Scientist: The target is a GatB/YqeY domain-containing protein from Prevotellaceae, possibly a single domain of it.

Its sequence is: MYNEEINKMIMTSMKSGEKDKAAVYRLLKSEFLKFSTAKDAKPLDDVAEIQIIRKMVKERKESEKVYADAGRTDLAENEKKEYQLLEALLPAAPKAEEIDAFIVATYPNGIDQKLMGSAIKAVKAKWNAADGKTVSELVHRHIVK

The starting minibinder, our current lead, is: MIVEKLEKELIKALLKRFDARFEEFGKDADDDEEVYIRDELRAAIRKLRKEFKELRRLLEESQ

This is the structural model for those sequences.
């Protein structure tokens, strides 16, 4: 999905004079290439591309916090600009309310503790963009004893 | 605690070292170079924080 369009995205950004945006897209292209050429490489499909982008966003949000805690608001702002560009590429992640409704509908009597892993997998099968921490917390809240 | 203070001090020192790299390239740096320098800094910070997380874990296990 994005890998097929990445060269066009870079070119469009350069034509618009948005050189900083183009540089972030070149880094994203480099990440796609590293994934597809890694030992034991899996196919670079739409799911993998979304996971790569989400990882890049998460890393930048983490760095933003570290830099801010160190008093470096200049570095923190650069991280924010980059992850906002990357987040704009992502499909909308489901809200916690949507995930919770799915869990209730799928497991109306709650989730057996032995099935916690299966329940997490079911949510991620429905929304591959779902936040893993949110999914785990909501599944855990529905575990029955 | 001394470990948390040391981690914080090392992060600040690392940021300062990368300031020198930004100034070295600042007049003539293009946007690609700045993005790469920030990516290197990000990786270095992540590595440092990982080492301190492991150190704290080992100290807890030493009981």
């Amino acid at each position: 999905m994005y890998n097929e369009e990445i060269n066009k995205m870079i070119m469009t950004s350069m034509k618009s004079g948005e050189k900083d945006k183009a540089a972030v897209y070149r880094l994203l292209k480099s990440e796609f290439l590293k994934f597809s050429t890694a030992k034991d490489a899996k196919p670079l499909d739409d799911v993998a591309e979304i996971q790569i982008i989400r990882k890049m966003v998460k890393e930048r949000k983490e760095s933003e916090k570290v830099y801010a805690d160190a008093g470096r608001t200049d570095l923190a702002e650069n991280e924010k600009k980059e992850y906002q560009l990357l987040e704009a590429l992502l499909p909308a992640a489901p809200k916690a309310e949507e995930i919770d409704a799915f869990i209730v509908a799928t497991y109306p009597n709650g989730i057996d503790q032995k099935l916690m892993g299966s329940a997490i997998k079911a949510v991620k099968a429905k929304w591959n963009a779902a936040d893993g921490k949110t999914v785990s917390e909501l599944v855990h809240r529905h575990i029955v004893k | 605690m001394i470990v948390e203070k040391l981690e914080k001090e090392l992060i600040k020192a690392l940021l300062k070292r990368f300031d020198a790299r930004f100034e070295e390239f600042g007049k003539d740096a293009d946007d690609d170079e700045e993005v790469y320098i920030r990516d290197e800094l990000r990786a270095a910070i992540r590595k440092l924080r990982k080492e301190f997380k492991e150190l704290r874990r080992l100290l807890e296990e030493s009981q």

Where do they meet?

Colleague: At a mostly helical site, where target L27, V66, Y67 and L75 offer nonpolar surface among charged side chains. Nothing here comes from an assay; structures and binding effects are all predictions.

Scientist: Each design mutates the current lead, and only improvements are kept. Might R38L+R46K be expected to bind more poorly?

Colleague: Yes, far poorer binding is expected. Binder R38 rests against target N78 and forms a salt bridge with E82, while binder R46 pairs with target E59 and E62. The variant cannot be placed reliably. Leucine cannot form a salt bridge, a plausible cause, though R46K may contribute.

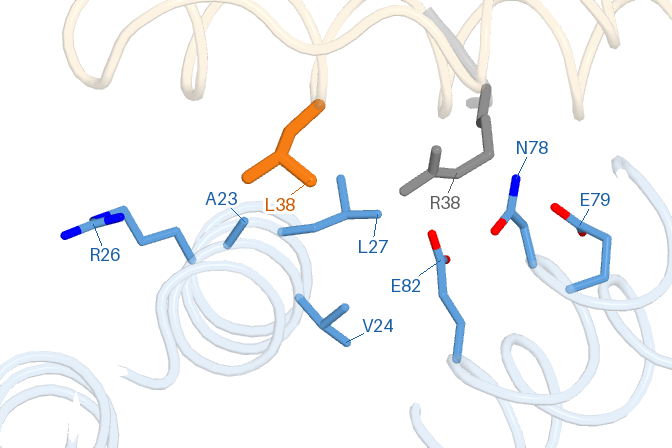
R38L overlaid on the earlier pose, with the old side chain gray, the new one orange, and target residues including N78 and E82 blue. In every panel, a dashed line is a polar contact in that particular model; the discussion ignores those that don't recur across predictions.

Scientist: Predict the direction in which D31N+R42N shifts affinity.

Colleague: Downward; affinity likely drops steeply. Binder N31 stays against target K19 and hydrogen-bonds to D20. Binder R42 bridges target E79 and E82, whereas N42 hydrogen-bonds to target Y67 and E79. A short, neutral amide probably serves that acidic pair poorly.

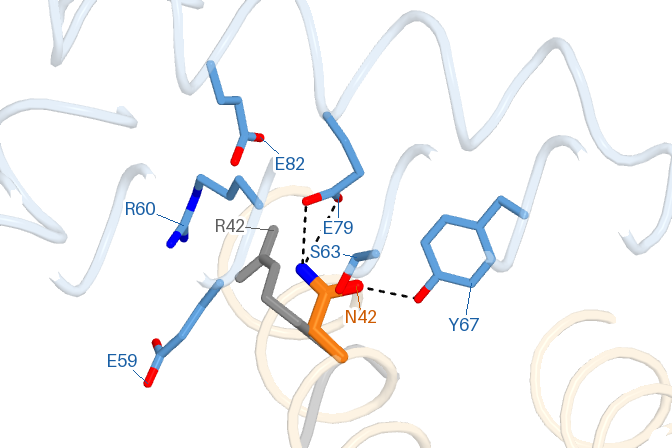
R42N beside target Y67, E79 and E82.

Scientist: Does binding survive D31Q+D32V+R49A intact?

Colleague: No, it is predicted to weaken greatly. In the current lead, D31 touches target K19 and D20, D32 pairs with target R26, and R49 lies against target V66. No dependable arrangement emerges for the variant, so losing the charge facing R26 is only one candidate explanation.

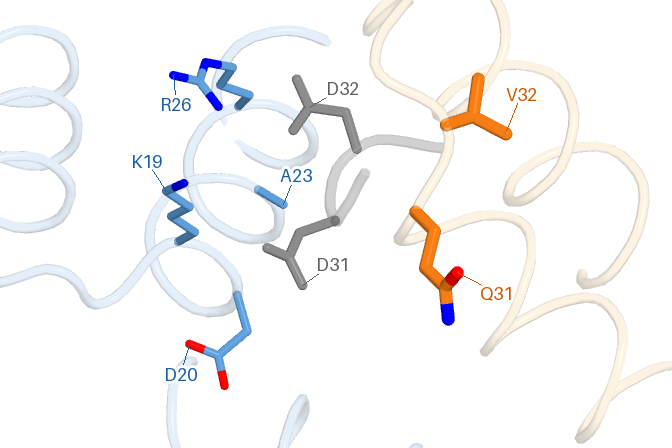
D31Q+D32V on the earlier pose, near target K19, D20 and R26.

Scientist: Would you expect D19T+R49H to bind less well?

Colleague: Yes, weaker binding is expected. Binder D19's salt bridge to R72, in a target loop, gives way to a hydrogen bond and packing from threonine. Binder H49 loses arginine's contact with target V66. A new bridge from binder D39 to target R60 apparently cannot compensate.

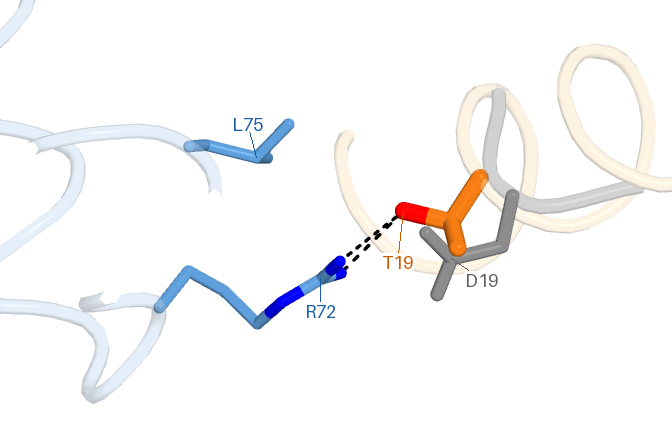
D19T beside target R72 and L75.

Scientist: Which way does D19E+D32E+R38E move affinity?

Colleague: Sharply downward, by prediction, with no trustworthy placement. Binder D19 and D32 pair with target R72 and R26, and glutamate keeps their charge but adds length. R38E reverses the charge facing target E82, so repulsion is a reasonable suspect.

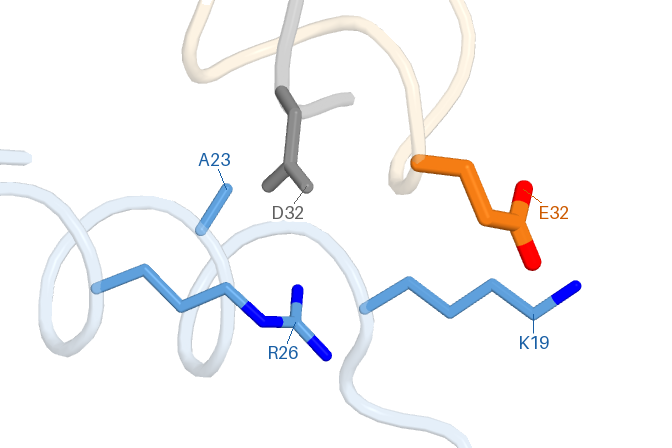
D32E on the earlier pose, near target K19, A23 and R26.

Scientist: Does binding hold up under L15Q+Y36A+D39S?

Colleague: No, modelled binding weakens. Binder L15 nestles against target Y67, R72 and L75, but polar Q15 keeps only L75. Binder Y36 and D39 both cover target L27; alanine loses that contact and serine merely grazes it. Reduced nonpolar packing from both binder helices may explain the decline.

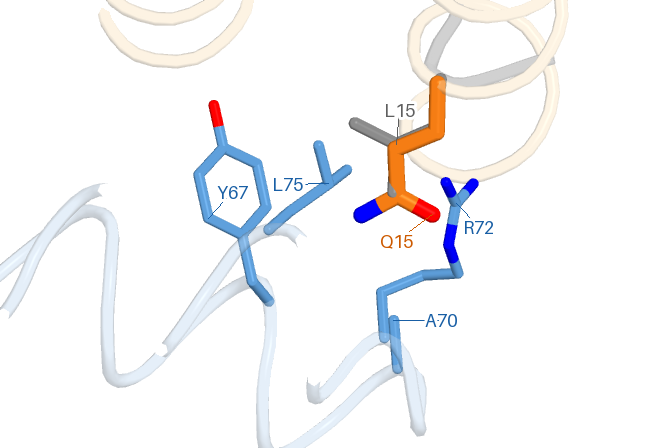
L15Q beside target Y67, R72 and L75.

Scientist: Might D31S+R42K+R49P bind more poorly?

Colleague: Yes, much poorer binding is expected, and the new contacts are uncertain. Lysine keeps binder R42's charge but lacks the broad guanidinium group that spans target E79 and E82. Proline could also distort the binder's second helix where R49 meets target V66.

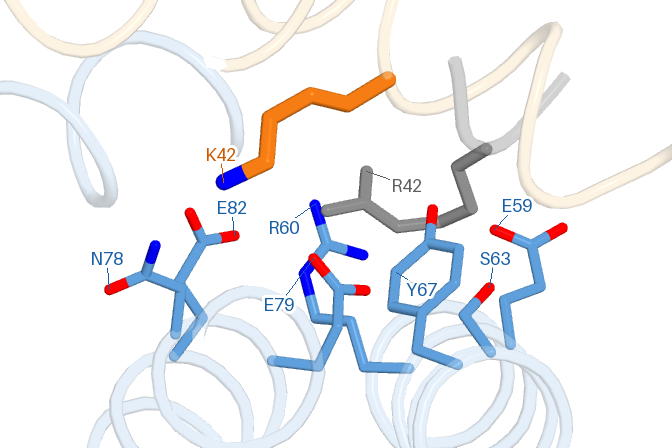
R42K on the earlier pose, near target E79 and E82.

Scientist: Predict how L15M+Y36F shifts affinity.

Colleague: In neither direction; affinity is likely about unchanged. Binder M15 keeps leucine's partners and adds target A70. Binder F36 retains target L27 and adds S30, suggesting that the tyrosine hydroxyl is dispensable. The extra contacts bring no evident benefit, and the starting design remains the current lead.

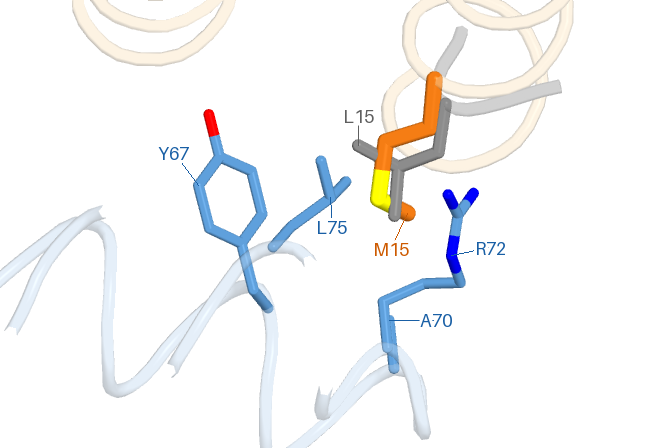
L15M beside target Y67, A70, R72 and L75.

Scientist: Does binding survive L15I+R46L intact?

Colleague: Yes, and it is predicted to improve, making this the current lead. Binder I15 keeps target Y67 and R72 but releases L75. Binder L46 gives up arginine's salt bridges yet lies against target E59 and E62, presumably along their carbon stems. Meanwhile, binder R49 gains a bridge to target E62, and binder D39 one to target R60. That rearrangement may help, though neither mutation can be credited alone.

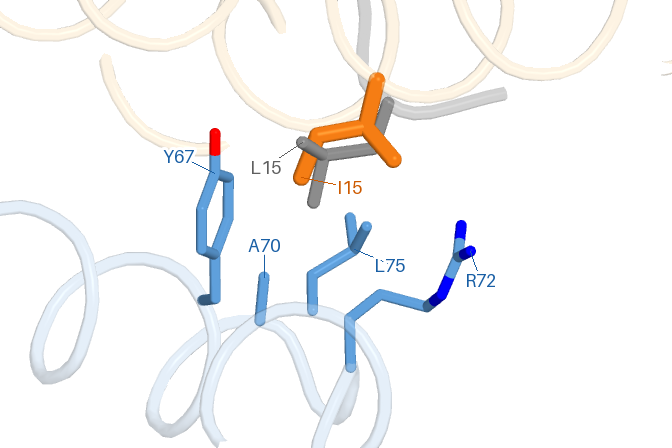
L15I beside target Y67, R72 and L75.

Scientist: Should we expect poorer binding from L6Q+R38A?

Colleague: Yes, far poorer in the prediction, with no reliable complex. Alanine cannot reproduce binder R38's reach to target N78 and E82. Binder L6 makes no lasting target contact, although glutamine there might disturb the binder's own fold.

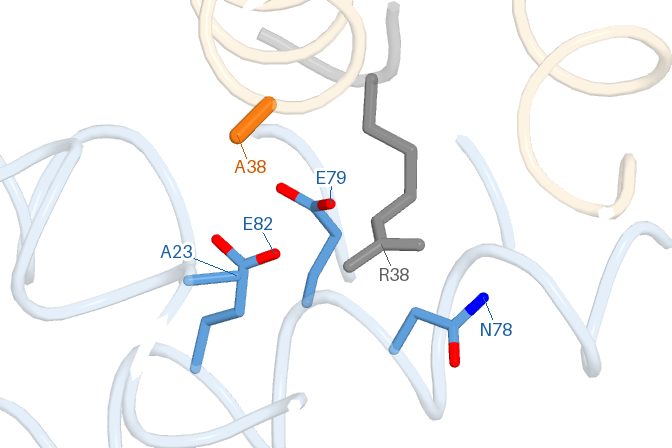
R38A on the earlier pose, near target N78 and E82.

Scientist: In which direction does R42H+R49T shift affinity?

Colleague: Downward; affinity likely falls a long way. Binder H42 hydrogen-bonds to target S63, Y67 and E79, but arginine's bridges to E79 and E82 are gone. Binder T49 loses the bridge to target E62 and only brushes V66. Hydrogen bonds seem a poor exchange for these charge pairs.

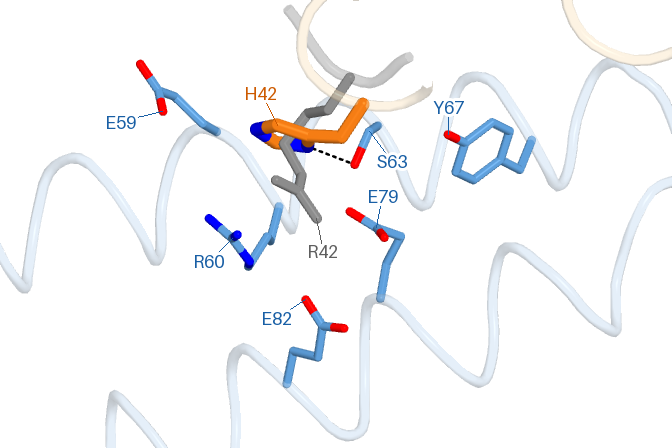
R42H beside target S63, Y67, E79 and E82.

Scientist: Does binding come through I15M+D31E+R42Y intact?

Colleague: No, computed binding weakens severely, and the variant's position is unresolved. Methionine at binder position 15, by target Y67, is tolerated in L15M+Y36F. Suspicion therefore falls more on bulky, neutral tyrosine replacing R42 at the target's acidic pair, or on the longer acid near target D20.

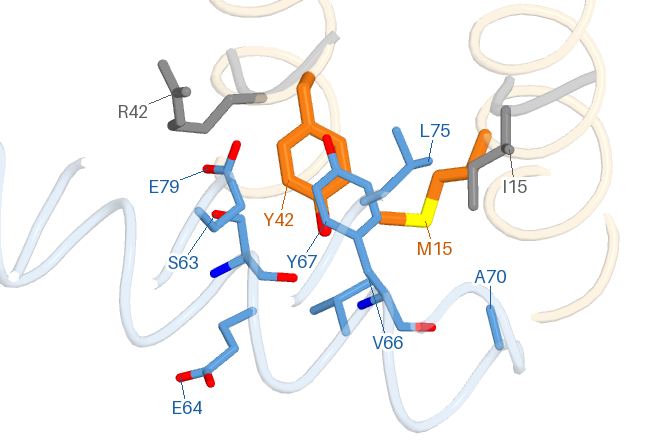
I15M+R42Y on the earlier pose, near target Y67, L75 and E79.

Scientist: Might D39W+L41I be expected to bind more weakly?

Colleague: Yes, weaker binding is expected. Binder W39 still touches target L27 but forfeits aspartate's bridge to R60. Binder I41 meets target Y67 as leucine does. The lost charge pair may matter, as may the altered shape of either side chain.

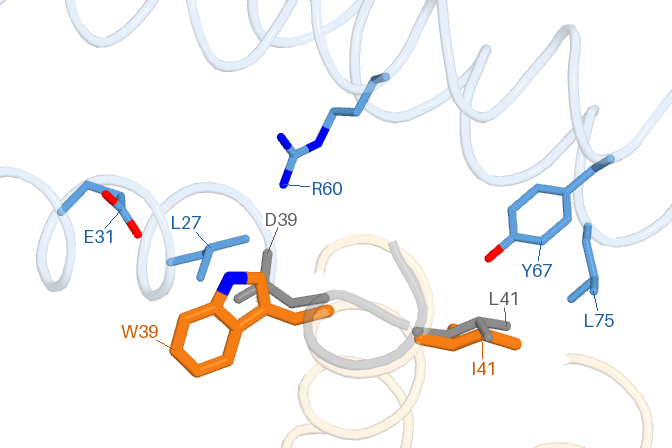
D39W+L41I beside target L27, R60 and Y67.

Scientist: Predict where D32M+R42N+L46F takes affinity.

Colleague: Downward; a large drop is likely. The mutations remove the binder charges that pair with target R26, E79 and E82, and put a rigid ring where binder L46 meets target E59 and E62. Without a credible placement, blaming the lost bridges remains an inference.

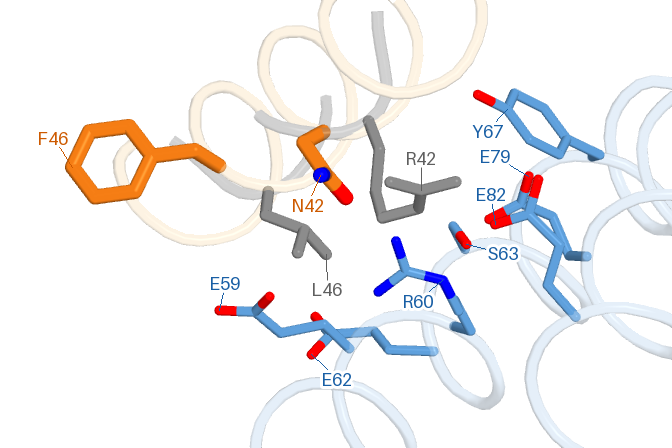
R42N+L46F on the earlier pose, near target E59, E62, E79 and E82.

Scientist: Does binding withstand I11R+D31W+R42E?

Colleague: No, it is predicted to weaken drastically, with no settled arrangement. Binder I11's nonpolar contact with target V66 passes to a charged residue, and tryptophan adds bulk by target K19. R42E puts an acid where target E79 and E82 would probably repel it.

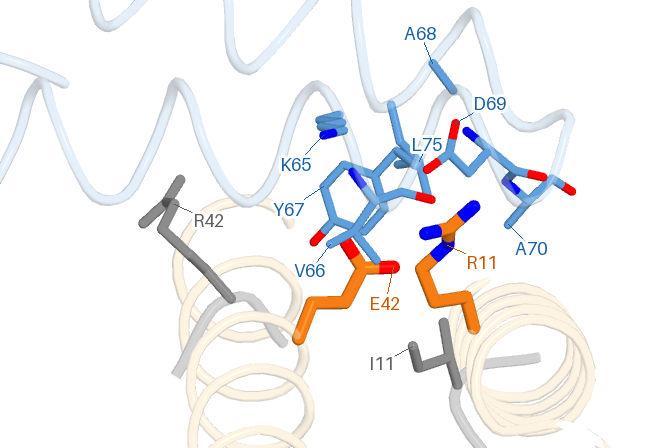
I11R+R42E on the earlier pose, near target V66, Y67 and A70.

Scientist: Might M1N+D31A+I37L bind the target more poorly?

Colleague: No; it is predicted to bind better and becomes the current lead. Binder A31 keeps target K19 and leaves D20, perhaps easing repulsion between aspartates, although binder E34 now approaches that same acid. Binder F18 also gains contact with target L75. Binder positions 1 and 37 have no stable target contact before or after, but could contribute indirectly.

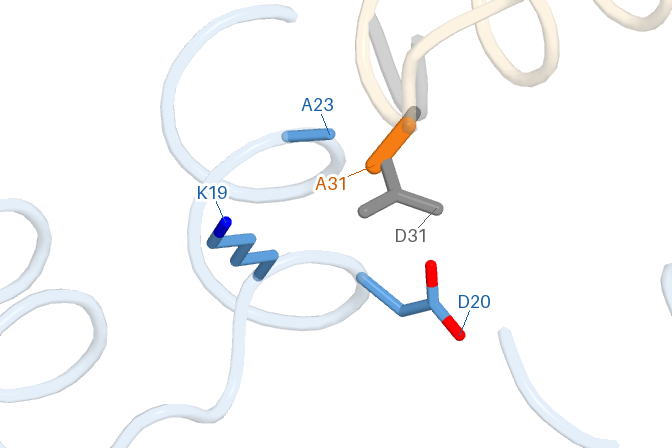
D31A beside target K19, D20 and A23.

Scientist: Predict the direction in which R38A+A43Q+L55I shifts affinity.

Colleague: Downward; affinity likely drops heavily, and the variant has no convincing placement. Binder A43 and L55 do not steadily touch the target, so the simplest reading is that alanine loses binder R38's hold on target N78 and E82.

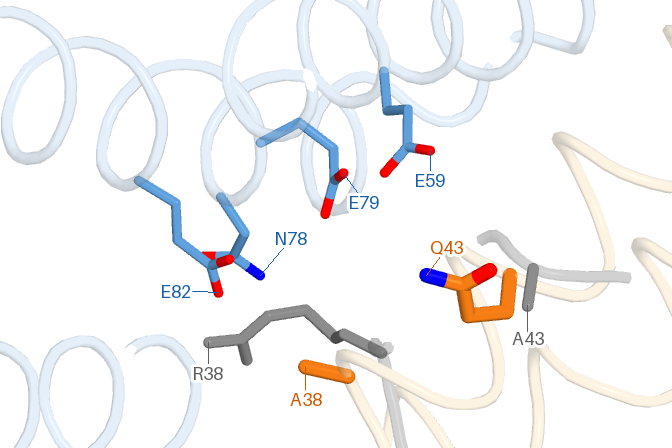
R38A+A43Q on the earlier pose, near target E59, N78 and E82.

Scientist: Which design comes out best overall?

Colleague: The one carrying M1N+L15I+D31A+I37L+R46L. Its predicted binding is far better than the starting design's, and its interface is modelled with confidence.

Its sequence is: NIVEKLEKELIKALIKRFDARFEEFGKDADADEEVYLRDELRAAILKLRKEFKELRRLLEESQ

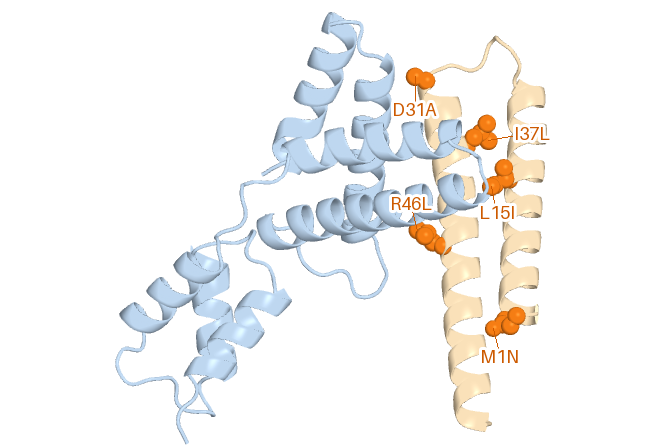
The whole final complex, with the target pale blue, the binder pale orange and the mutated side chains as orange spheres.

Scientist: What does this target want from a binder?

Colleague: The predictions favor arginines at binder positions 38 and 42, with R38 facing target E82 and R42 spanning target E79 and E82. Every design replacing either fares far worse, though always alongside other mutations. They also favor keeping the surrounding charge pairs: binder D19, D32 and D39 with target R72, R26 and R60, respectively, and binder R49 with target E62.

Nonpolar side chains supply much of the packing: binder I11 and I45 on target V66, I15 and L41 on target Y67, F18 on target L75, and V35 on target A23 and L27. Binder position 15 accommodates leucine, isoleucine or methionine. Leucine at 46 and alanine at 31 appear in improved designs, so some interface charges are dispensable.

The predictions argue against neutralizing or reversing the central arginines and, more tentatively, against polar residues on the nonpolar contacts, tryptophan at 39, or proline within the second helix.